The target is the molybdopterin synthase sulfur carrier subunit from Pseudomonadota.

Target sequence: MATIHYFASVREKLGLSSEQLELPSKVDTVSALVDMLIEQHDKQDGNWEGVLKTSSVLVAVNQSIAKFSSPIKDTDDIAFFPPVTGG

Starting antibody Fv, numbered sequentially along each chain: VH: QVQLLESGGKLVKPGGSLRLSCAASGFTIKDYDMIWIRQAPGKGLEWISYIHSGYTSLIYADSLMGRFTISRDNAKNSLYLQMNSLRTEDTAVYYCARDLNGDDDDDDPEFGIDHWGQGTLVTVSS VL: DIVMTQSPLSLPVTPGEPASISCRSSQSRVKRKGYTLLEWYLQKPGQSPQLLIYLVSNRFSGVPDRFSGSGSGTDFTLKISRVEAEDAGVYYCMQRISRAMTFGGGTKVEIK

All structures and outcomes here are computed predictions, not laboratory measurements.

Does heavy N101L with light R29S make a stronger binder, a weaker one, or neither?

Result: Predicted weaker, so the starting design remains the reference, the design to beat. Heavy N101 hydrogen-bonds to target Q44, while light R29 bonds to the target's K13 backbone and pairs with its D45. The variant has no reliable placement. Losing those polar links may be why, but the mutations cannot be judged separately.

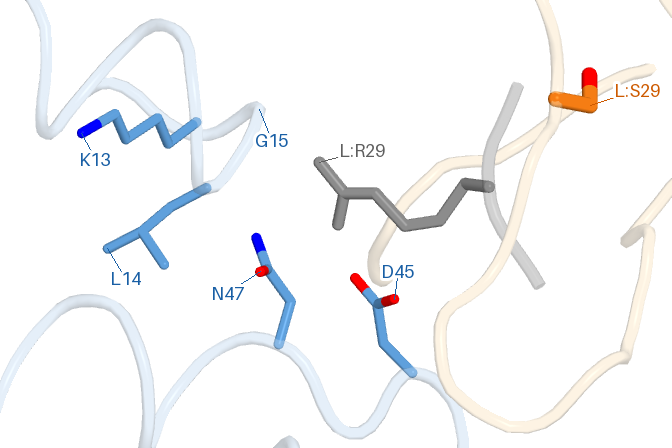
Light R29S near target K13, L14 and D45, with the old side chain gray, the new orange and the target blue. Here and below, any dashes link polar atoms that lie close in one sampled model; the discussion ignores those that don't recur across predictions.

Does heavy Y55F leave binding better or worse?

Result: Predicted better, and this becomes the reference. Either ring at this CDR-H2 position rests against target M36 and Q40. Dropping the hydroxyl probably suits the greasy methionine surface.

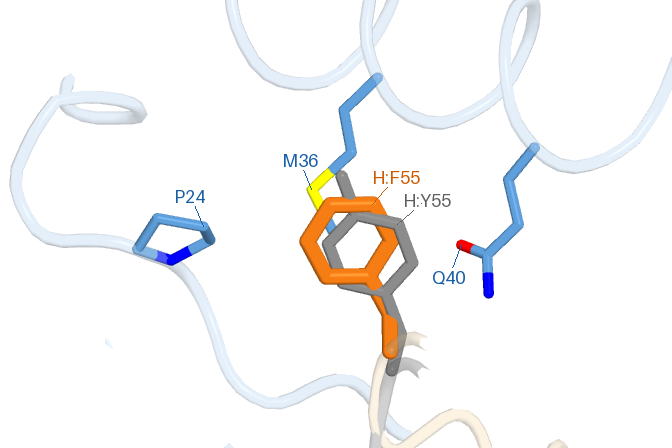
Heavy Y55F near target P24, M36 and Q40.

Do light R32Q and R99K favor or disfavor binding?

Result: They strongly disfavor predicted binding and are dropped. Light R32 only grazes target D42 and G46, and light R99 grazes target Q40, H41 and Q44. Such faint contacts do not explain why the variant's placement becomes uncertain.

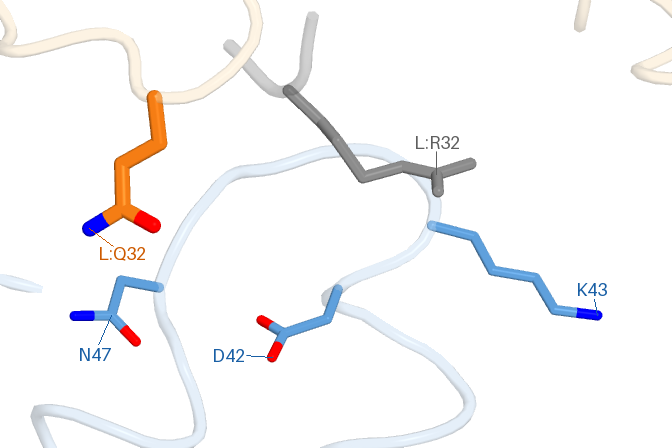
Light R32Q, overlaid on the earlier pose, near target D42, K43 and N47.

Stronger, weaker or unchanged: where do light K31L and L37N belong?

Result: Predicted stronger, and both CDR-L1 mutations are kept. Light L31 gives up the lysine's salt bridge to target D45 but still lies against it, while light position 37 skims target Q44 as before. Elsewhere, light D1 gains a salt bridge to target R11, which may compensate.

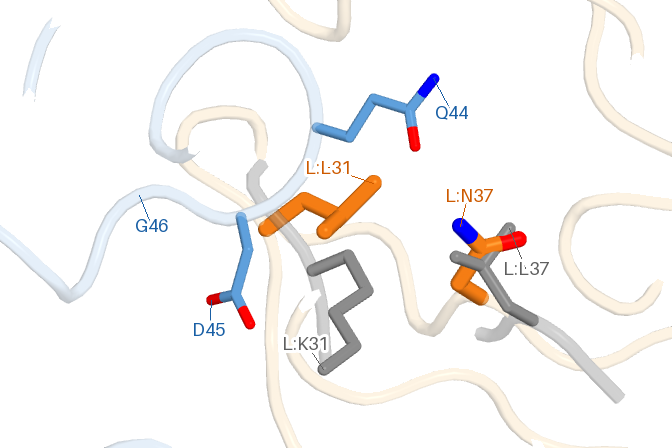
Light K31L and L37N near target Q44, D45 and G46.

Is binding better or worse with heavy G54L?

Result: Predicted far worse, so glycine stays. Neither residue makes steady contact, but nearby heavy T56 loses its hydrogen bonds to target E22, and light S98 loses a backbone bond with target D45. Leucine may restrict a CDR-H2 shape that glycine allows in this setting.

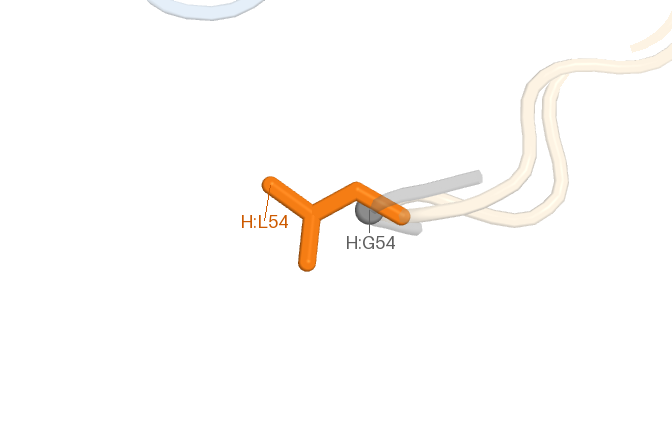
Heavy G54L, with no target residue close enough to draw.

Does combining heavy G54L and L100P with light I97V help or hinder binding?

Result: It hinders predicted binding, and the reference stands. Heavy L54 has no steady partner, and heavy P100 loses the leucine's glancing contact with target Q44. Light V97 settles against target G15, which isoleucine only brushed, and heavy E110 gains a hydrogen bond to target Q44. These contacts do not clearly explain the decline.

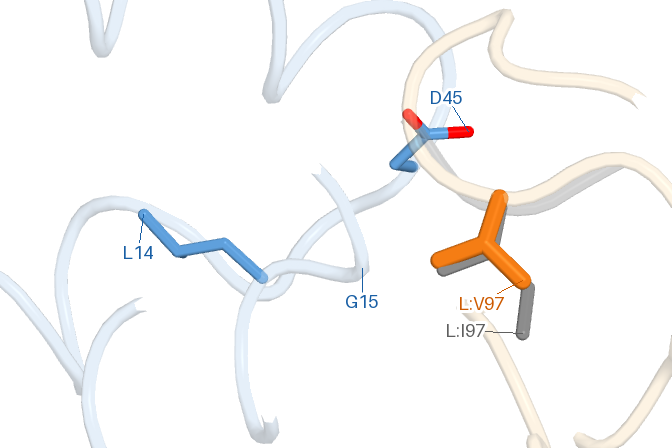
Light I97V near target L14, G15 and D45.

Do heavy L58S, light R29E and light R99Q strengthen binding, weaken it, or change nothing?

Result: Predicted binding is much weaker, and none is kept. In the reference, heavy L58 lies against target M1 and Q20, pairing backbones with the latter. Light R29 forms a salt bridge with target D45, and light R99 bonds to the target's Q40 backbone. The variant cannot be placed reliably, perhaps because it removes hydrophobic bulk and brings like charges together.

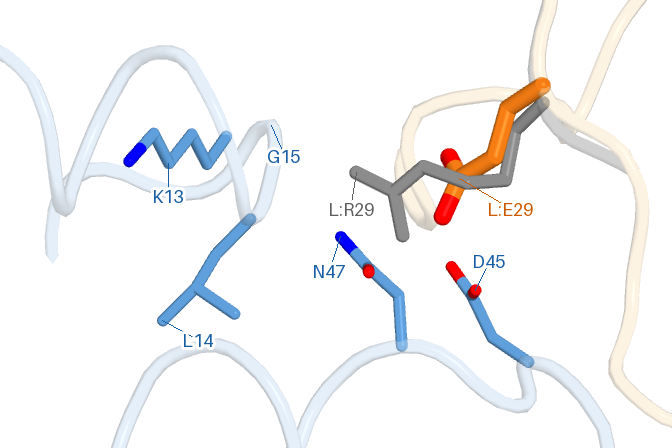
Light R29E, overlaid on the earlier pose, near target K13, L14 and D45.

Do heavy H52F and G54L with light K33N leave binding better or worse?

Result: Predicted far better, and all three join the reference. Heavy F52 presses against target Q40 and H41, where histidine only grazed the former. Heavy L54 now reaches target E39. Light N33, replacing a lysine with no steady partner, bonds to the target's Q44 backbone and nestles against its Q44 and D45.

Heavy F55 and S57 also gain hydrogen bonds, although heavy T56 loses one and light D1 loses its salt bridge. Since heavy G54L hurt on its own, its value apparently depends on the accompanying mutations.

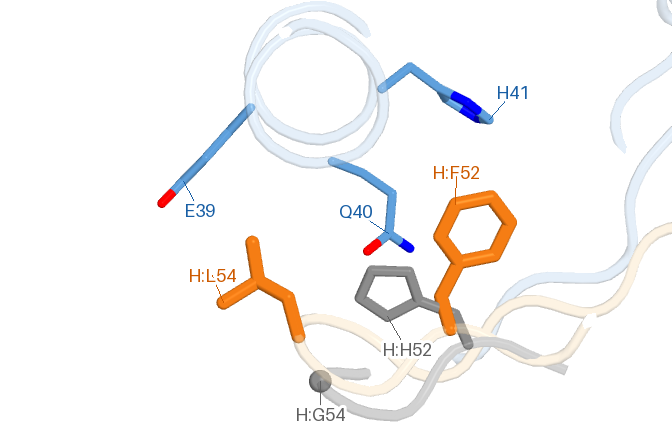
Heavy H52F and G54L near target E39, Q40 and H41.

Does heavy L54N favor or disfavor binding?

Result: It disfavors predicted binding, so leucine stays. Asparagine leaves target E39 and only skims target Q40 and K43. Heavy F55 loses its hold on target Q40, and heavy S57 its bond to the target's Q20 backbone. New salt bridges to target R11 do not make up for this, suggesting that leucine now helps seat the loop.

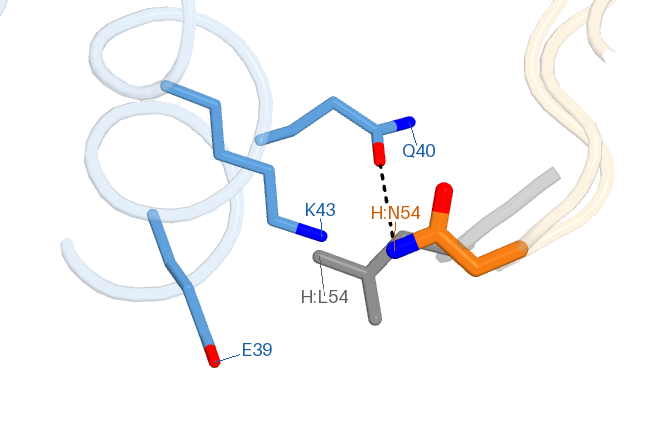
Heavy L54N near target E39, Q40 and K43.

Does light I97V give a stronger binder, a weaker one, or no change?

Result: Essentially no predicted change, and isoleucine is retained. It rests on target G15, whereas the shorter valine just brushes target L14 and G15. This CDR-L3 position seems to tolerate a small trim.

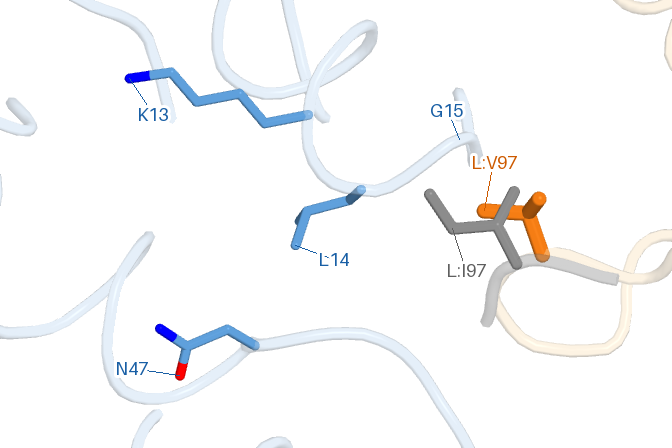
Light I97V near target K13, L14, G15 and N47.

Is binding better or worse with heavy F55L and light N33D?

Result: Predicted far worse, and both are discarded. Heavy L55 still meets target M36 and Q40, but loses contact with target E39 and the backbone bond to target Q40. Light D33 lets go of target Q44 and D45, plausibly repelled by the latter's negative charge. A new salt bridge from heavy D103 to target K43 is not enough.

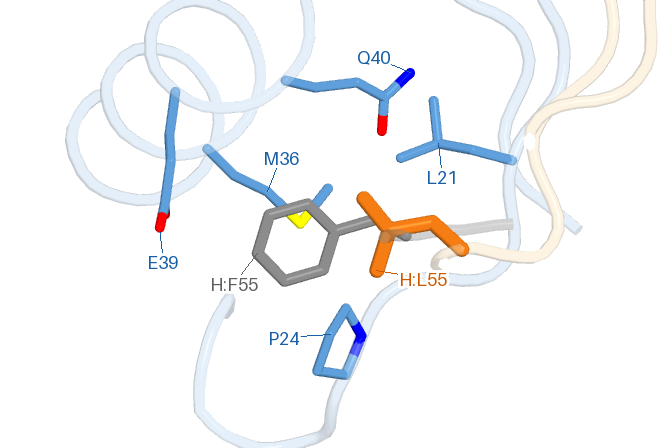
Heavy F55L near target M36, E39 and Q40.

Do heavy S57Y and F111Q with light R29Y help or hinder binding?

Result: They greatly hinder predicted binding, so the reference holds. Heavy S57 hydrogen-bonds to target E19 and the Q20 backbone while touching target L21. Heavy F111 has no steady contact, and light R29 now only grazes target E12. The variant lacks a dependable pose, so crowding by tyrosine at heavy 57 is only a suspicion.

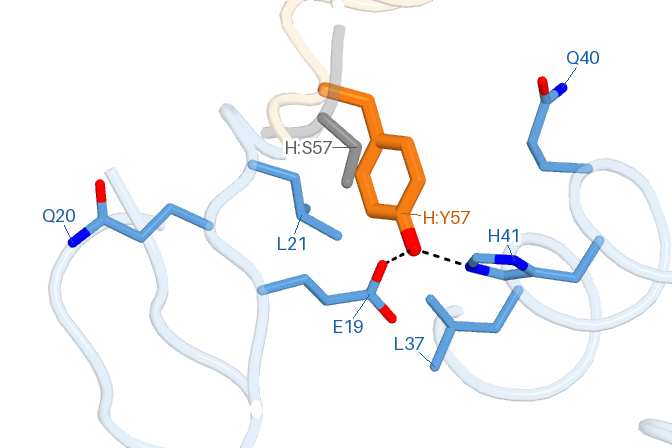
Heavy S57Y near target E19, Q20 and L21.

Stronger, weaker or unchanged: where do heavy F52Y and F55W with light S98T fall?

Result: Predicted much weaker, and none is carried forward. The heavy-chain phenylalanines cover target M36 and E39 through H41, while light S98 hydrogen-bonds to target W48 and the L14 backbone. Each replacement is larger and may overfill its site, but the variant's placement is too uncertain to tell.

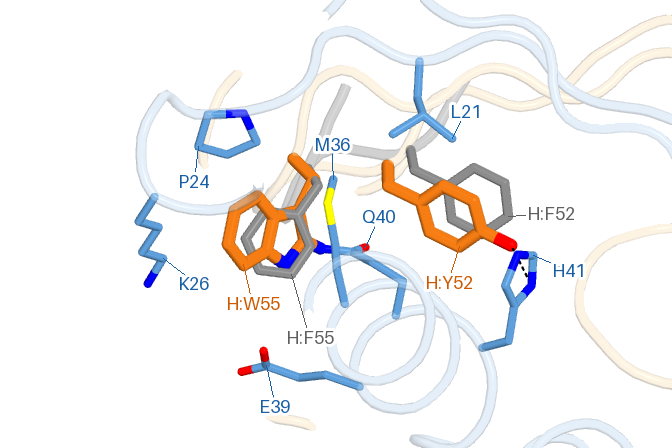
Heavy F55W and F52Y near target M36, E39, Q40 and H41.

Do heavy F52V and S57I with light R99Y leave binding better or worse?

Result: Predicted far worse, leaving the reference unchanged. The variant removes the ring against target Q40 and H41, the hydroxyl beside target E19, and the arginine that bonds to the target's H41 backbone. No trustworthy pose emerges, and any of these losses could be responsible.

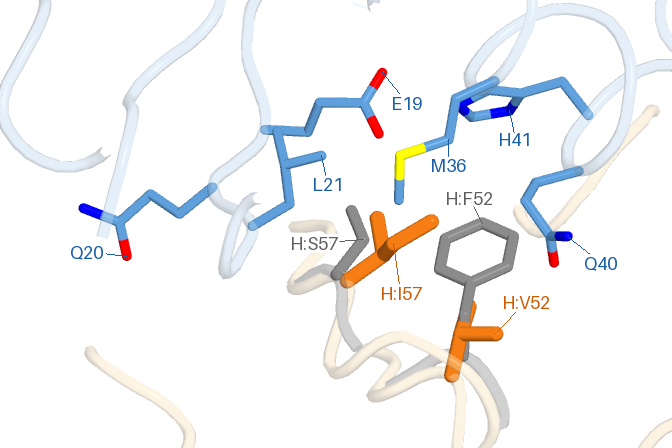
Heavy S57I and F52V near target E19, Q20, Q40 and H41.

Does heavy T56W favor or disfavor binding?

Result: It strongly disfavors predicted binding, so threonine stays. Tryptophan preserves the packing and backbone pairing with target E22 and adds contact with target M1. Next door, however, heavy S57 trades its bond to the target's Q20 backbone for one to target Q40. The bulky ring may shift the loop, though the contacts hardly explain so large a drop.

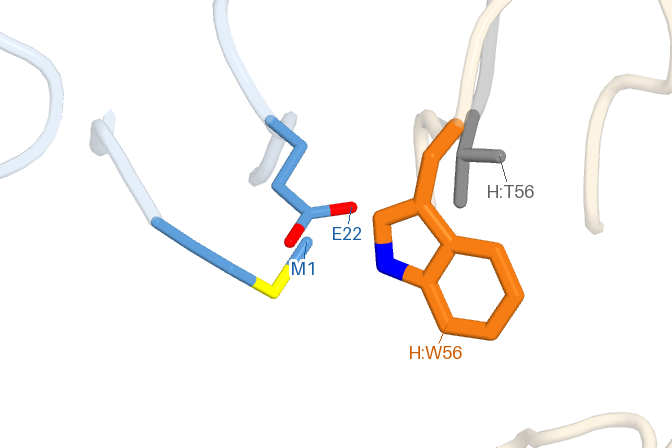
Heavy T56W near target M1 and E22.

The best design overall carries heavy H52F, G54L and Y55F with light K31L, K33N and L37N. It is predicted to bind far better than the start, with a confidently modelled interface.

Final sequence: VH: QVQLLESGGKLVKPGGSLRLSCAASGFTIKDYDMIWIRQAPGKGLEWISYIFSLFTSLIYADSLMGRFTISRDNAKNSLYLQMNSLRTEDTAVYYCARDLNGDDDDDDPEFGIDHWGQGTLVTVSS VL: DIVMTQSPLSLPVTPGEPASISCRSSQSRVLRNGYTNLEWYLQKPGQSPQLLIYLVSNRFSGVPDRFSGSGSGTDFTLKISRVEAEDAGVYYCMQRISRAMTFGGGTKVEIK

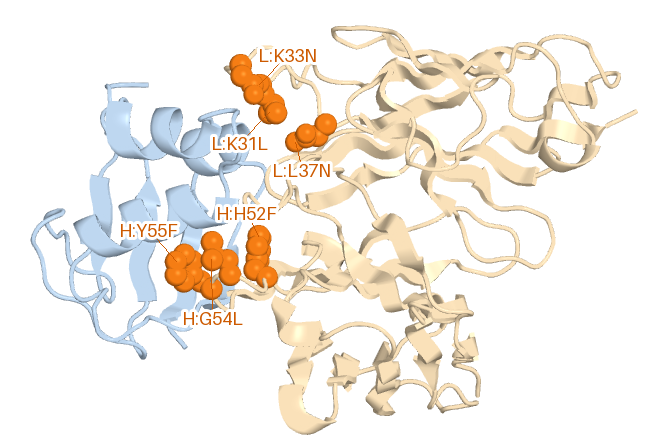
The final complex, with the target pale blue, the binder pale orange and side chains that differ from the start as orange spheres.

What does this target want? The predictions favor a CDR-H2 that combines hydrophobic packing with backbone pairing. Phenylalanines at heavy 52 and 55 and leucine at heavy 54 cover the target's M36 to H41 helix, although that leucine succeeds only in designs that also carry heavy F52 and light N33. Heavy T56 and L58 pair backbones with target E22 and Q20, with the small, hydrogen-bonding heavy S57 between them.

On the light chain, they favor neutral side chains around target Q44 and D45: leucine at 31 for packing and asparagine at 33 for hydrogen bonding. Light S98 offers a small hydroxyl to target W48, light R32 and R99 bond to the target's backbone, and light 97 accepts isoleucine or valine.

The predictions argue against tryptophan at heavy 56 and asparagine at heavy 54. Less certainly, because the mutations came in groups, they discourage bulk at heavy 57, swapping out the phenylalanines at heavy 52 and 55, replacing light R99, and putting acidic residues near target D45.